Let us look at a small three-helix binder of 78 residues, set against the single-stranded DNA-binding protein of Acidithiobacillus, a member of a family that coats exposed single strands of DNA. Structures and outcomes alike are computed, not measured: each effect comes from comparing how a structure prediction model rates the interfaces. Whether any of these designs really binds is unknown.

The target chain reads: MFSKNNAEVIGFLGNDPEVRYSPSGNGVANLRVATSERRKNKDGDYEDHTEWHAVVVLGKQVEHVAKLRKGAYILVEGRLQTRKWQDKEGADRYTTEIVANRVGFLEKKSATDADNEPASEEEGF

The starting binder reads: GEEEEEEEAARLREELREVAAEFREKFGIDEKMEAKDKLPASKLREVVEDMRAFMAEPDPAGEWASPFFMQFDEVLRQ

In silico complex, binder last:
């Protein structure tokens, strides 16, 4: 029996990582990663389309990503996972995230790559 | 000794089962935890204490419960 769940994104952090640690030092980091492409809109004009990806980093890698800041250029490889949780009003919410197996730090090669840094994004959900 | 370690681990496995069930119910988490058969008591205690501390916070951040549950589950599978 075979299945595969693998997701990979290369993009830019939209915010500084949100990091928390348990008392024993077990860490969790939440990242928002922007990927962009140019798309034609309904009128035939080109516009940038930004897709936001929720990324969760667990365990030892949390220390490595905690030092990152908004605009960092990264590669994320992991698995997709949808989790259920309840907000403060008791409503069920579903969040689909990439649970990271690996986070690679990339160098910005040119001003064009640096210009692809996302504008600050308000909360994505 | 070894007998004391085994008794402590057995006690902690039962406590883990209870605490994990409480955690799941409090935060609406569907996933279950599974611990490796031969985990040392120190590892089990670490997870149990972390889960209790998270639930004891005056205003627990529900959005963080599921990610921490995943991290705790990963610790127990190692």
């Amino acid at each position: 029996m075979f299945s595969k769940n693998n997701a990979e994104v290369i993009g830019f952090l939209g915010n500084d990582p949100e990091v928390r640690y348990s008392p024993s030092g077990n860490g969790v980091a939440n990242l928002r990663v922007a990927t962009s492409e140019r798309r034609k809109n309904k009128d035939g004009d080109y516009e940038d389309h930004t897709e936001w990806h929720a990324v969760v980093v667990l365990g030892k890698q949390v220390e490595h990503v905690a030092k990152l800041r908004k605009g960092a250029y990264i590669l994320v490889e992991g698995r997709l996972q949808t989790r259920k949780w309840q907000d403060k009003e008791g409503a069920d919410r579903y969040t689909t995230e990439i649970v990271a197996n690996r986070v690679g730090f990339l160098e910005k090669k040119s001003a064009t790559d640096a210009d692809n840094e996302p504008a600050s994004e308000e909360e994505g959900f | 000794g070894e007998e004391e370690e085994e008794e402590e681990a057995a006690r902690l496995r039962e406590e883990l089962r209870e605490v994990a069930a409480e955690f799941r119910e409090k935060f609406g988490i569907d996933e279950k935890m599974e611990a490796k058969d031969k985990l040392p008591a120190s590892k089990l205690r670490e997870v149990v204490e972390d889960m209790r501390a998270f639930m004891a916070e005056p205003d627990p951040a529900g959005e963080w419960a599921s990610p921490f549950f995943m991290q705790f589950d990963e610790v127990l599978r190692q």

How does the starting design sit? In the model, helices 2 and 3 meet a face of the target built mostly from strands. On helix 2, Glu46 and Asp50 reach the target's Ser22, Ser24 and Asn26, while Ala53 rests on Pro23. On helix 3, Trp64 lies over Glu18, Val19, Arg20, Val28 and Asn30. Further along that helix, Pro67, Phe68, Met70 and Gln71 meet a surface that includes Val28, Val56, Leu58 and Val99. Each variant below is compared with the running best, the best design up to that point.

Take three edits together: glutamate 46 to alanine, aspartate 50 to glycine, and phenylalanine 68 to histidine. Glu46 packs against the target's Ser24 and hydrogen-bonds to Asn26; Asp50 hydrogen-bonds to Ser22, Ser24 and Asn26; Phe68 covers Arg20, Tyr21, Ser22 and Val28. Would you call this variant a gain or a loss for binding? Seemingly a loss, and a large one by prediction, so the starting design stays. The model no longer places the binder with confidence, so no new contacts can be read. The edits remove two acids and a large aromatic ring, which may be too much at once; their shares can't be separated.

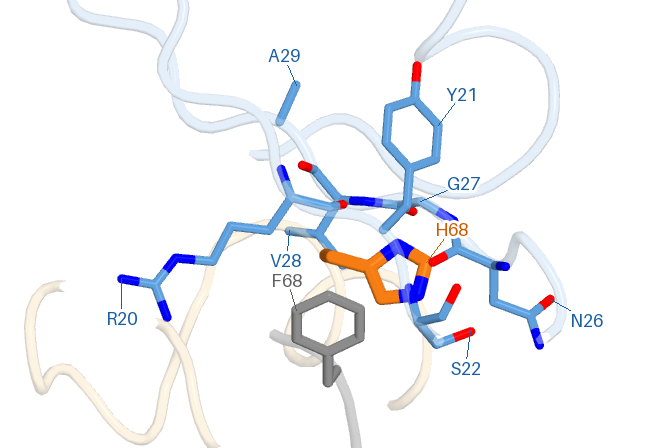
Phenylalanine 68 (gray) to histidine (orange), laid onto the earlier design's pose, near the target's Arg20, Tyr21, Ser22 and Val28 (blue). Here and below, any dashes link polar atoms that lie close in one sampled model; the text follows the consensus of the predictions, so the two can differ.

Now phenylalanine 27 to leucine, glutamate 31 to threonine, and glutamine 71 to glutamate. Phe27 has no steady target contact, Glu31 only brushes the target's Gln81 and Thr82, and Gln71 hydrogen-bonds to Asn26 and to the backbone of Gly59 while packing on Leu58. Is binding impaired? Yes, severely, according to the prediction, and none of the edits is kept. Again the placement is too uncertain to interpret. One plausible contributor is the negative charge at 71, placed partly against greasy Leu58.

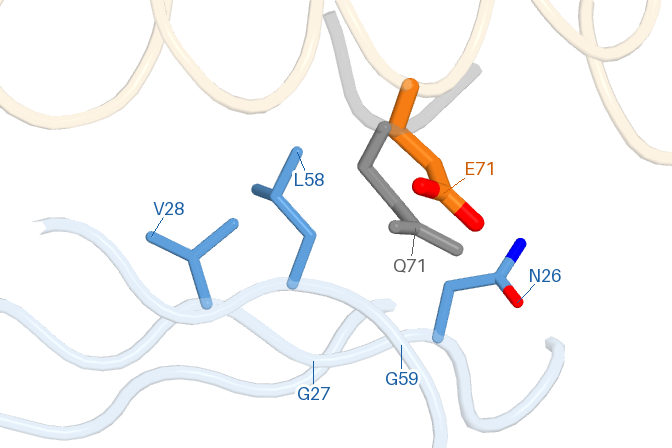
Glutamine 71 to glutamate, with the target's Asn26, Leu58 and Gly59.

Consider methionine 70 to glutamine with phenylalanine 72 to histidine. Met70 packs on the target's Val99; Phe72 lies at the edge, just reaching Ser22 and Asn26. Does the pair favor binding or disfavor it? It strongly disfavors binding, the model predicts, and the running best is unchanged. Gln70 now sits lightly by Arg79 and Gln81, His72 touches nothing steadily, and Phe68 lets go of Arg20. Both edits swap a greasy side chain for a more polar one, which probably suits this region poorly.

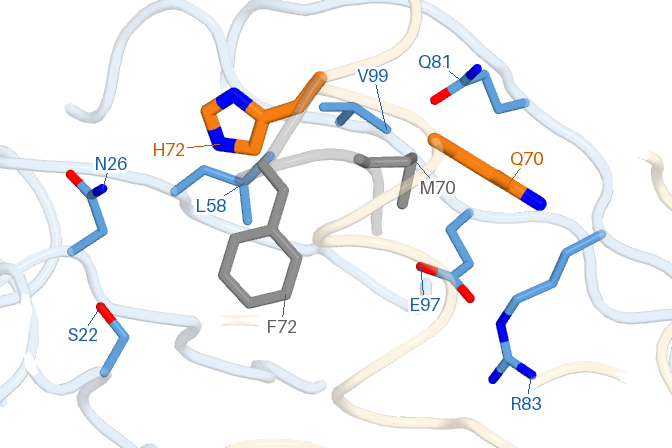
Methionine 70 to glutamine and phenylalanine 72 to histidine, near the target's Ser22, Asn26, Arg83 and Val99.

What of glutamate 31 to leucine with tryptophan 64 to glycine? Glu31 makes only slight contact with the target's Gln81 and Thr82, whereas Trp64 spreads over Glu18, Val19, Arg20, Val28 and Asn30. Gain or loss? A large loss, it seems from the prediction; both edits are dropped. No reliable pose remains to examine. Glycine has no side chain to fill the space of a tryptophan, a likely part of the trouble, though the edit at 31 came along with it.

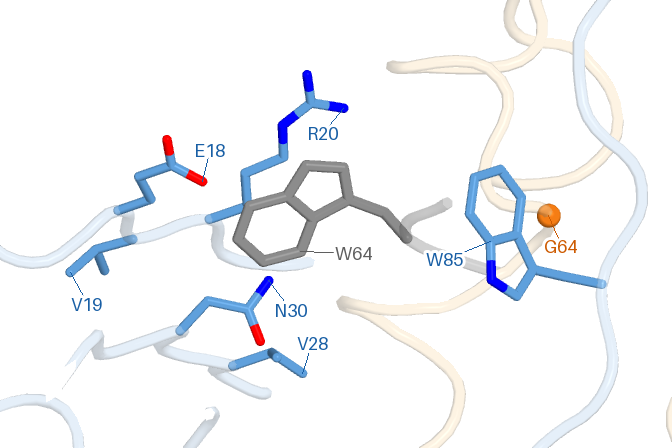
Tryptophan 64 to glycine, laid onto the earlier design's pose, with the target's Glu18, Arg20, Val28 and Asn30.

Suppose tryptophan 64 becomes leucine instead, with valine 75 to histidine. Trp64 has the same broad contacts as before, and Val75 lightly meets the target's Asn26. Is binding impaired by this pair? Yes, and heavily, in the model's estimate, so Trp64 and Val75 remain. The binder's position is once more unclear. Leucine is greasy but much smaller than tryptophan, so lost size and aromaticity may matter here, with histidine 75 as a possible accomplice.

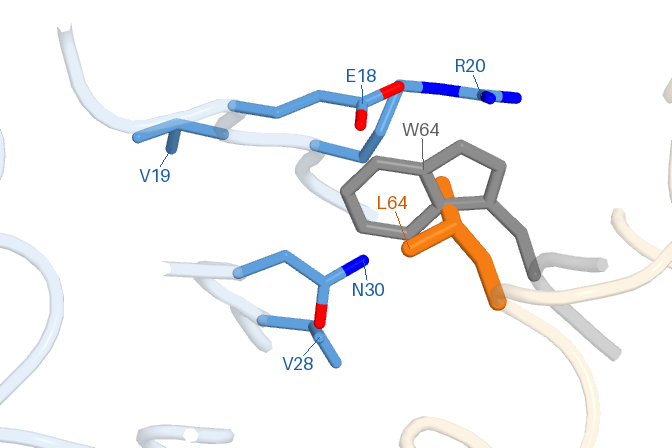
Tryptophan 64 to leucine, beside the target's Glu18, Val19, Arg20, Val28 and Asn30.

Next, a single edit: proline 67 to alanine. Pro67 packs on the target's Val28, Val56 and Arg83. Does this favor or disfavor binding? It favors binding, by a plain margin in the prediction, and alanine 67 is carried forward. Yet Ala67 touches Val28, Leu58 and Arg83 only lightly. Elsewhere, Asp59 gains a salt bridge with Lys88, and the backbones of Phe27 and Gln86 form a hydrogen bond. Alanine generally suits a helix better than proline does, which may help explain a gain that its own contacts don't.

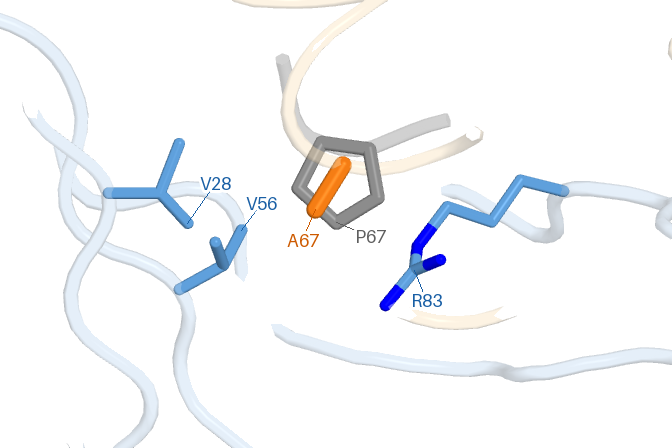
Proline 67 to alanine, with the target's Val28, Val56 and Arg83.

From this new running best, try glutamate 63 to tyrosine, alanine 67 back to proline, and phenylalanine 68 to leucine. Glu63 packs on the target's Trp85 and bonds to Arg83 through its own backbone; Ala67 has its light contacts; Phe68 covers Arg20, Tyr21, Ser22 and Val28. A gain or a loss, in your view? Seemingly a loss, predicted to be large, so all three revert. Tyr63 turns to Glu18 and Asn30, Pro67 packs on Val28 and Val56, and Leu68 keeps only Val28. The smaller leucine likely covers less surface, but the three edits share the blame.

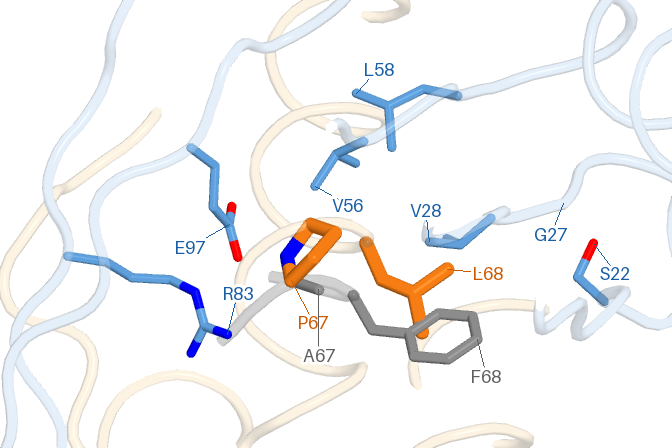
Phenylalanine 68 to leucine and alanine 67 to proline, near the target's Ser22, Val28, Val56 and Arg83.

How about aspartate 50 to leucine, aspartate 59 to valine, and alanine 67 to arginine? Asp50 hydrogen-bonds to the target's Ser22, Ser24 and Asn26, Asp59 forms a salt bridge with Lys88, and Ala67 lies lightly by Val28, Leu58 and Arg83. Is binding impaired? Yes, by a wide margin in the prediction, and the running best holds. No dependable contacts can be listed. Two acids give way to side chains that can neither carry charge nor hydrogen-bond, a likely cost among polar and basic partners.

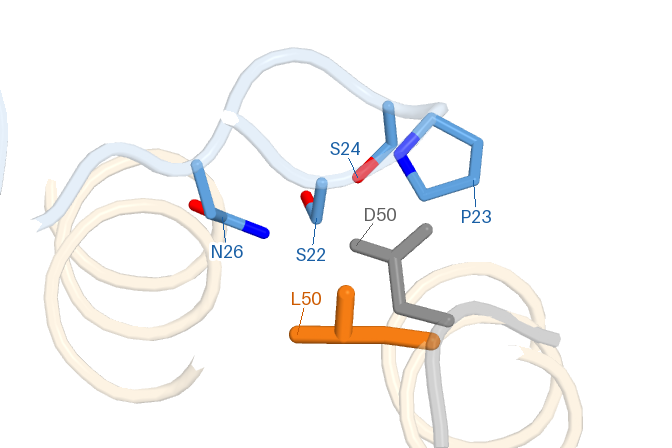
Aspartate 50 to leucine, laid onto the earlier design's pose, with the target's Ser22, Pro23, Ser24 and Asn26.

Now phenylalanine 27 to asparagine with alanine 67 to serine. Phe27 shares a backbone-to-backbone hydrogen bond with the target's Gln86; Ala67 makes its usual light contacts. Favorable or unfavorable? Strongly unfavorable to binding, by prediction, so neither edit stays. Ser67 does pack on Val28, but Asn27 has no steady contact, and Asp59 loses Lys88. Asparagine is smaller and more polar than phenylalanine, which may disturb that end of the interface; the pairing leaves this unproven.

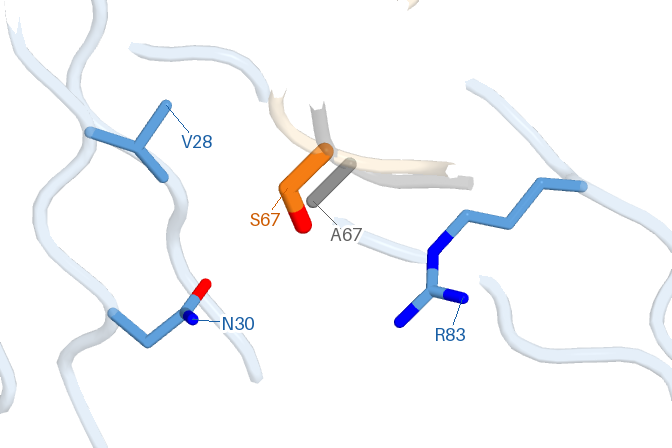
Alanine 67 to serine, with the target's Val28, Asn30 and Arg83.

Three more together: glutamate 31 to glutamine, glutamate 63 to phenylalanine, and glutamate 74 to tyrosine. Glu31 has no steady contact at this stage. Glu63 packs on the target's Trp85 and bonds to Arg83 through its backbone, and Glu74 packs on Leu58 with a salt bridge to Arg79. Gain or loss? A plain gain, as the model sees it, and all three edits are carried forward. Gln31 hydrogen-bonds to Gln81, Phe63 packs on Asn30 and Trp85 while keeping its backbone bond, and Tyr74 packs on Leu58 and Gly59. The added aromatic surface plausibly outweighs the lost salt bridge, though no single edit can claim the credit.

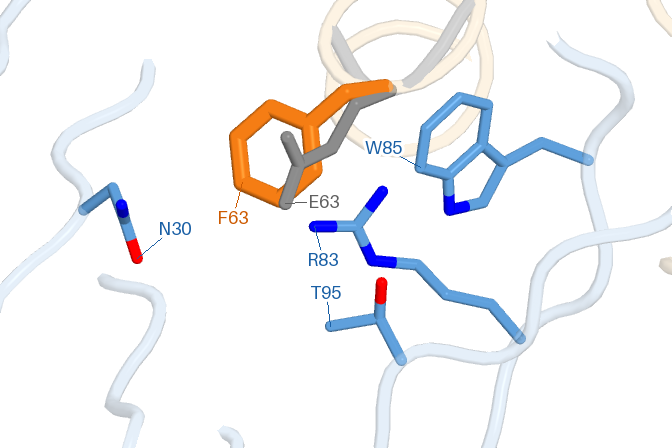
Glutamate 63 to phenylalanine, near the target's Asn30, Arg83, Trp85 and Thr95.

Return to position 68, alone this time: phenylalanine 68 to tryptophan. Phe68 covers the target's Arg20, Tyr21, Ser22 and Val28. Is binding impaired by a larger aromatic? Yes, badly, the prediction says, and Phe68 stays. Curiously, Trp68 keeps all those contacts and adds Asn26, while Asp50 stops packing on Ser24. The contact list hardly explains so large a drop; perhaps the bulkier ring fits less comfortably.

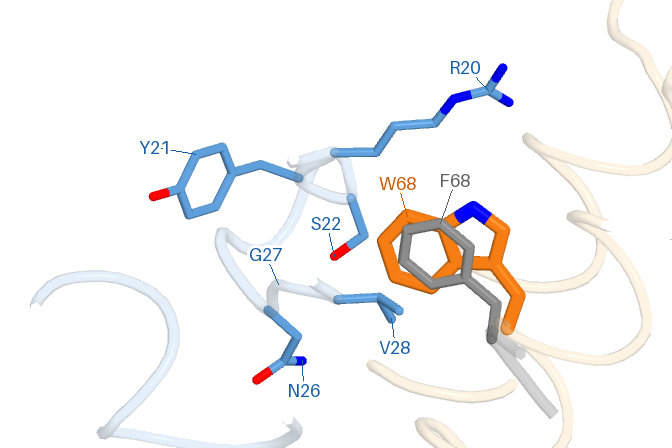
Phenylalanine 68 to tryptophan, with the target's Arg20, Tyr21, Ser22, Asn26 and Val28.

What about methionine 70 to leucine with glutamine 71 to methionine? In the running best, Met70 packs on the target's Leu58 and Val99, and Gln71 on Asn26, Val28 and Leu58. Does the pair favor binding? It does, plainly, in the prediction, and both edits are carried forward. Leu70 now packs on Val56 and Leu58, Met71 keeps the same three neighbors, and Val75 packs on Asn26. A greasy side chain at 71 probably suits Val28 and Leu58 better than a polar one, but the two edits aren't tested apart.

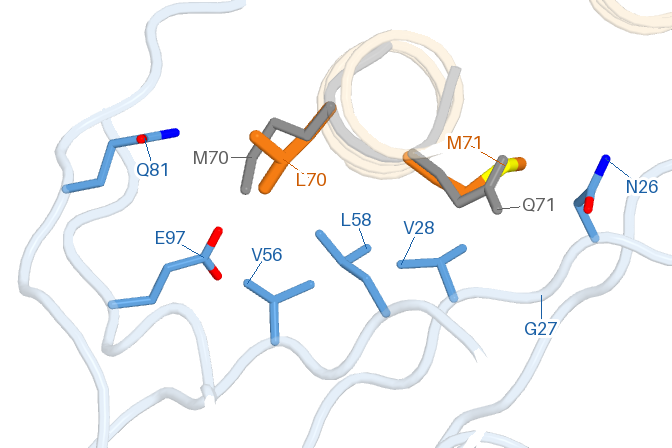
Glutamine 71 to methionine and methionine 70 to leucine, near the target's Asn26, Val28, Val56 and Leu58.

Next come glutamate 57 to aspartate and alanine 67 to glycine. Glu57 forms a salt bridge with the target's Arg20; Ala67 lightly touches Val28 and Arg83. A gain or a loss? Seemingly a loss, a plain one by prediction, and the running best stands. Asp57 has no steady contact, and Gly67 still makes only light ones. Aspartate is shorter than glutamate and may not reach Arg20, while glycine tends to loosen a helix; either could contribute.

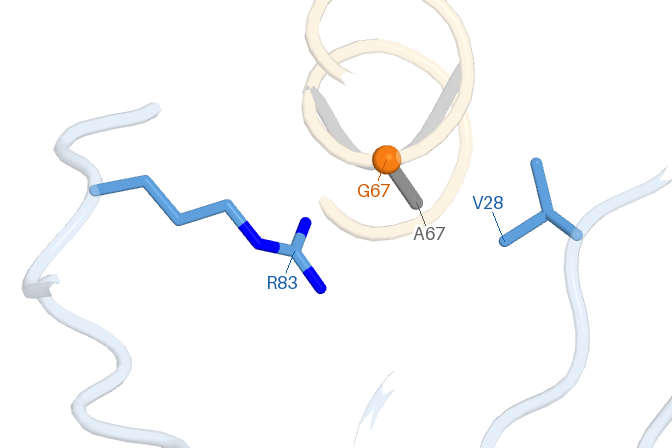
Alanine 67 to glycine, with the target's Val28 and Arg83.

Take glutamate 46 to aspartate on its own. Glu46 now packs on the target's Ser24, without its earlier hydrogen bond to Asn26. Is binding impaired? No, it's about preserved in the prediction; with nothing gained, Glu46 stays. Asp46 packs on Ser24 just as before. The charge is the same and only the length differs, which seems to matter little here.

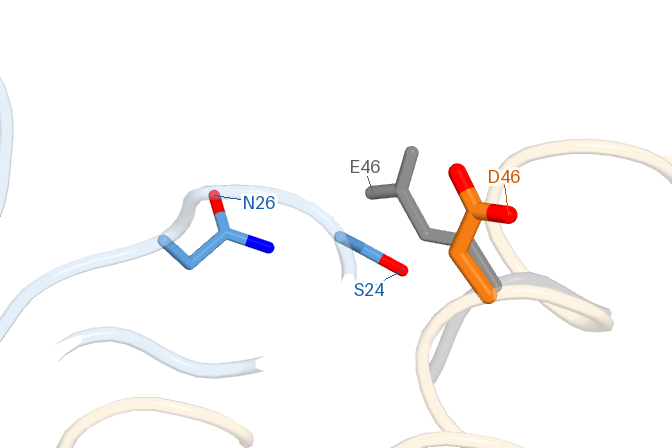
Glutamate 46 to aspartate, beside the target's Ser24 and Asn26.

And glutamate 46 to serine, which removes the charge as well? The old contact is again packing on the target's Ser24. Does this favor or disfavor binding? Neither, by prediction: the two designs rate about the same, and the running best is kept. Ser46 only grazes Ser24. Neither the acid nor its length appears important at this spot.

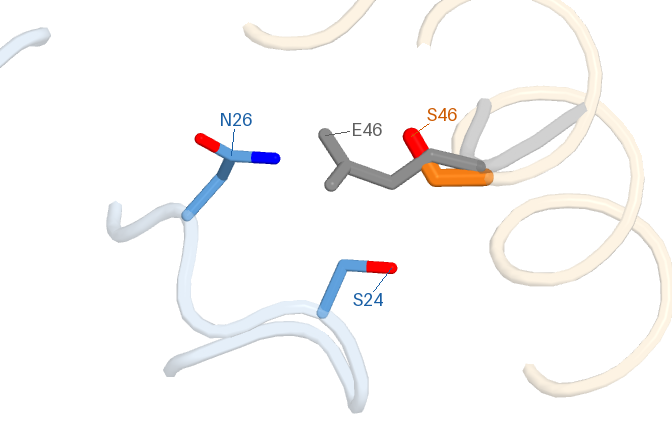
Glutamate 46 to serine, beside the target's Ser24 and Asn26.

Phenylalanine 72 to valine is another edit made alone. Phe72 barely reaches the target's Ser22. Gain or loss, would you say? Seemingly a plain loss of predicted binding, so Phe72 remains. Val72 has no steady contact, and Gln31, Asp50 and Phe68 each lose a neighbor. So slight a direct contact can't explain the drop; the large ring may instead help support the binder's own shape.

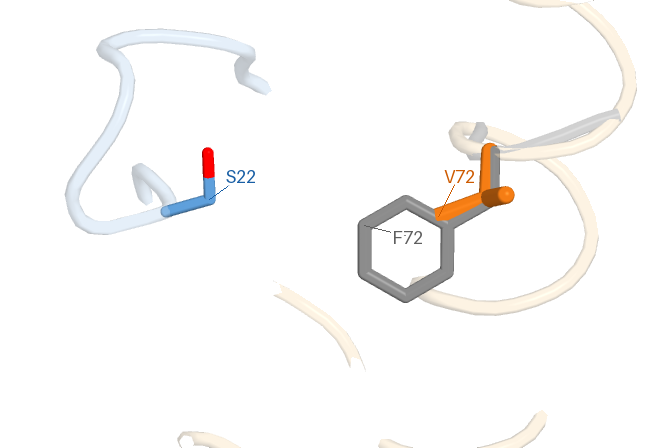
Phenylalanine 72 to valine, near the target's Ser22.

Then serine 66 to glutamine. Ser66 hydrogen-bonds to the target's Arg83 and packs on Arg83 and Trp85. Is binding impaired by the longer side chain? Yes, plainly, in the model's view, and Ser66 is retained. Gln66 still packs on both residues, with its backbone now bonding to Arg83, but Asp59 loses Lys88 and Phe27 loses Gln86. Greater bulk may crowd this spot and disturb its surroundings.

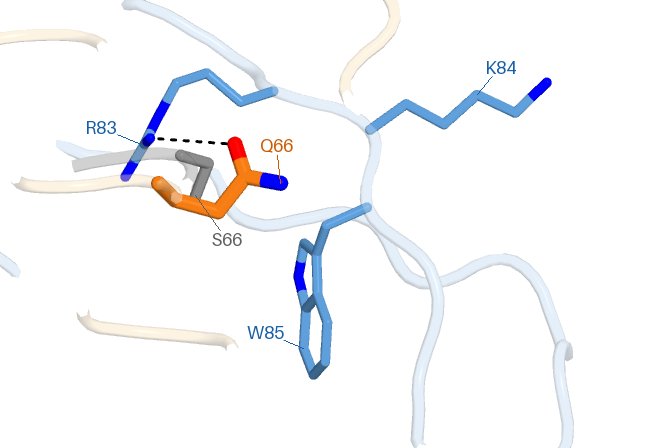
Serine 66 to glutamine, with the target's Arg83, Lys84 and Trp85.

Finally for position 72, phenylalanine to arginine, where the old ring just grazes the target's Ser22. Does this favor or disfavor binding? It strongly disfavors it, by prediction, and the running best stands. The whole pose shifts: Arg72 has no steady contact, Asp50 gives up Pro23 and Ser24, and Phe63 moves onto Val28. A charged, flexible side chain is a poor stand-in for a greasy ring, which fits the idea of a supporting role.

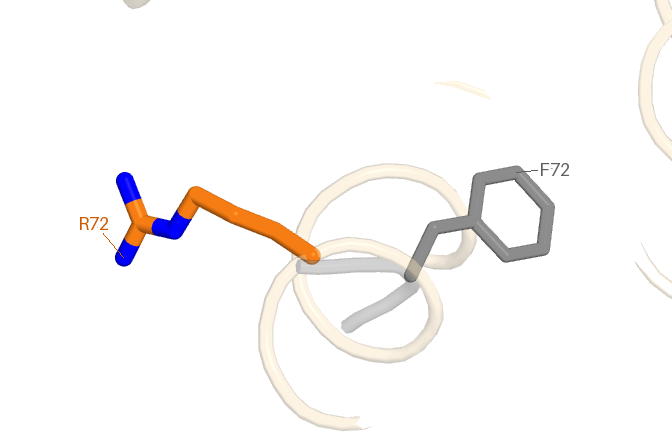
Phenylalanine 72 to arginine, with the old binder laid onto the new pose and no target residue close enough to draw.

Which design is best overall, then? It is the one carrying glutamine 31, phenylalanine 63, alanine 67, leucine 70, methionine 71 and tyrosine 74, predicted to bind far better than the starting design.

The best design reads: GEEEEEEEAARLREELREVAAEFREKFGIDQKMEAKDKLPASKLREVVEDMRAFMAEPDPAGFWASAFFLMFDYVLRQ

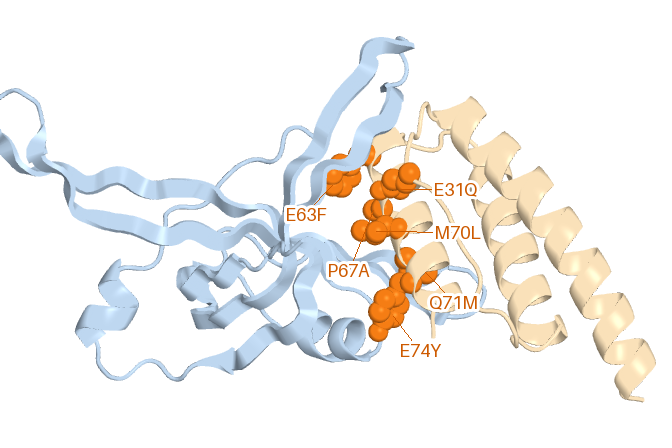
The whole complex, target in pale blue and binder in pale orange, with the side chains that differ from the start as orange spheres.

So what does this target want from a binder? The predictions favor a helix 3 that is aromatic and greasy where it meets the target. Phenylalanine at 68 looks closely matched to Arg20, Tyr21, Ser22 and Val28: tryptophan alone is a large predicted loss, and the leucine and histidine variants, though mixed with other edits, also fall far. Tryptophan at 64 is favored over leucine or glycine, again with companion edits in play. Leucine 70 and methionine 71 suit the patch around Val56 and Leu58 as a pair, while variants with a polar 70 or an acidic 71 do poorly. Phenylalanine 63 and tyrosine 74 belong to a favorable trio, so their separate worth is open.

Small residues are favored at 66 and 67: serine over glutamine at 66, and alanine over proline at 67. Phenylalanine 72 deserves keeping although it hardly touches the target, since valine and arginine each lower the prediction alone.

Around the edge, acids appear useful where they meet polar or basic partners: Asp50 with Ser22 and Ser24, Glu57 with Arg20, Asp59 with Lys88. Their losses were tested only in company, so that advice is tentative. Position 46 is forgiving, with aspartate and serine both predicted to do about as well as glutamate. What the predictions warn against is polar or charged side chains on the greasy stretch of helix 3, and judging a residue by its contacts alone.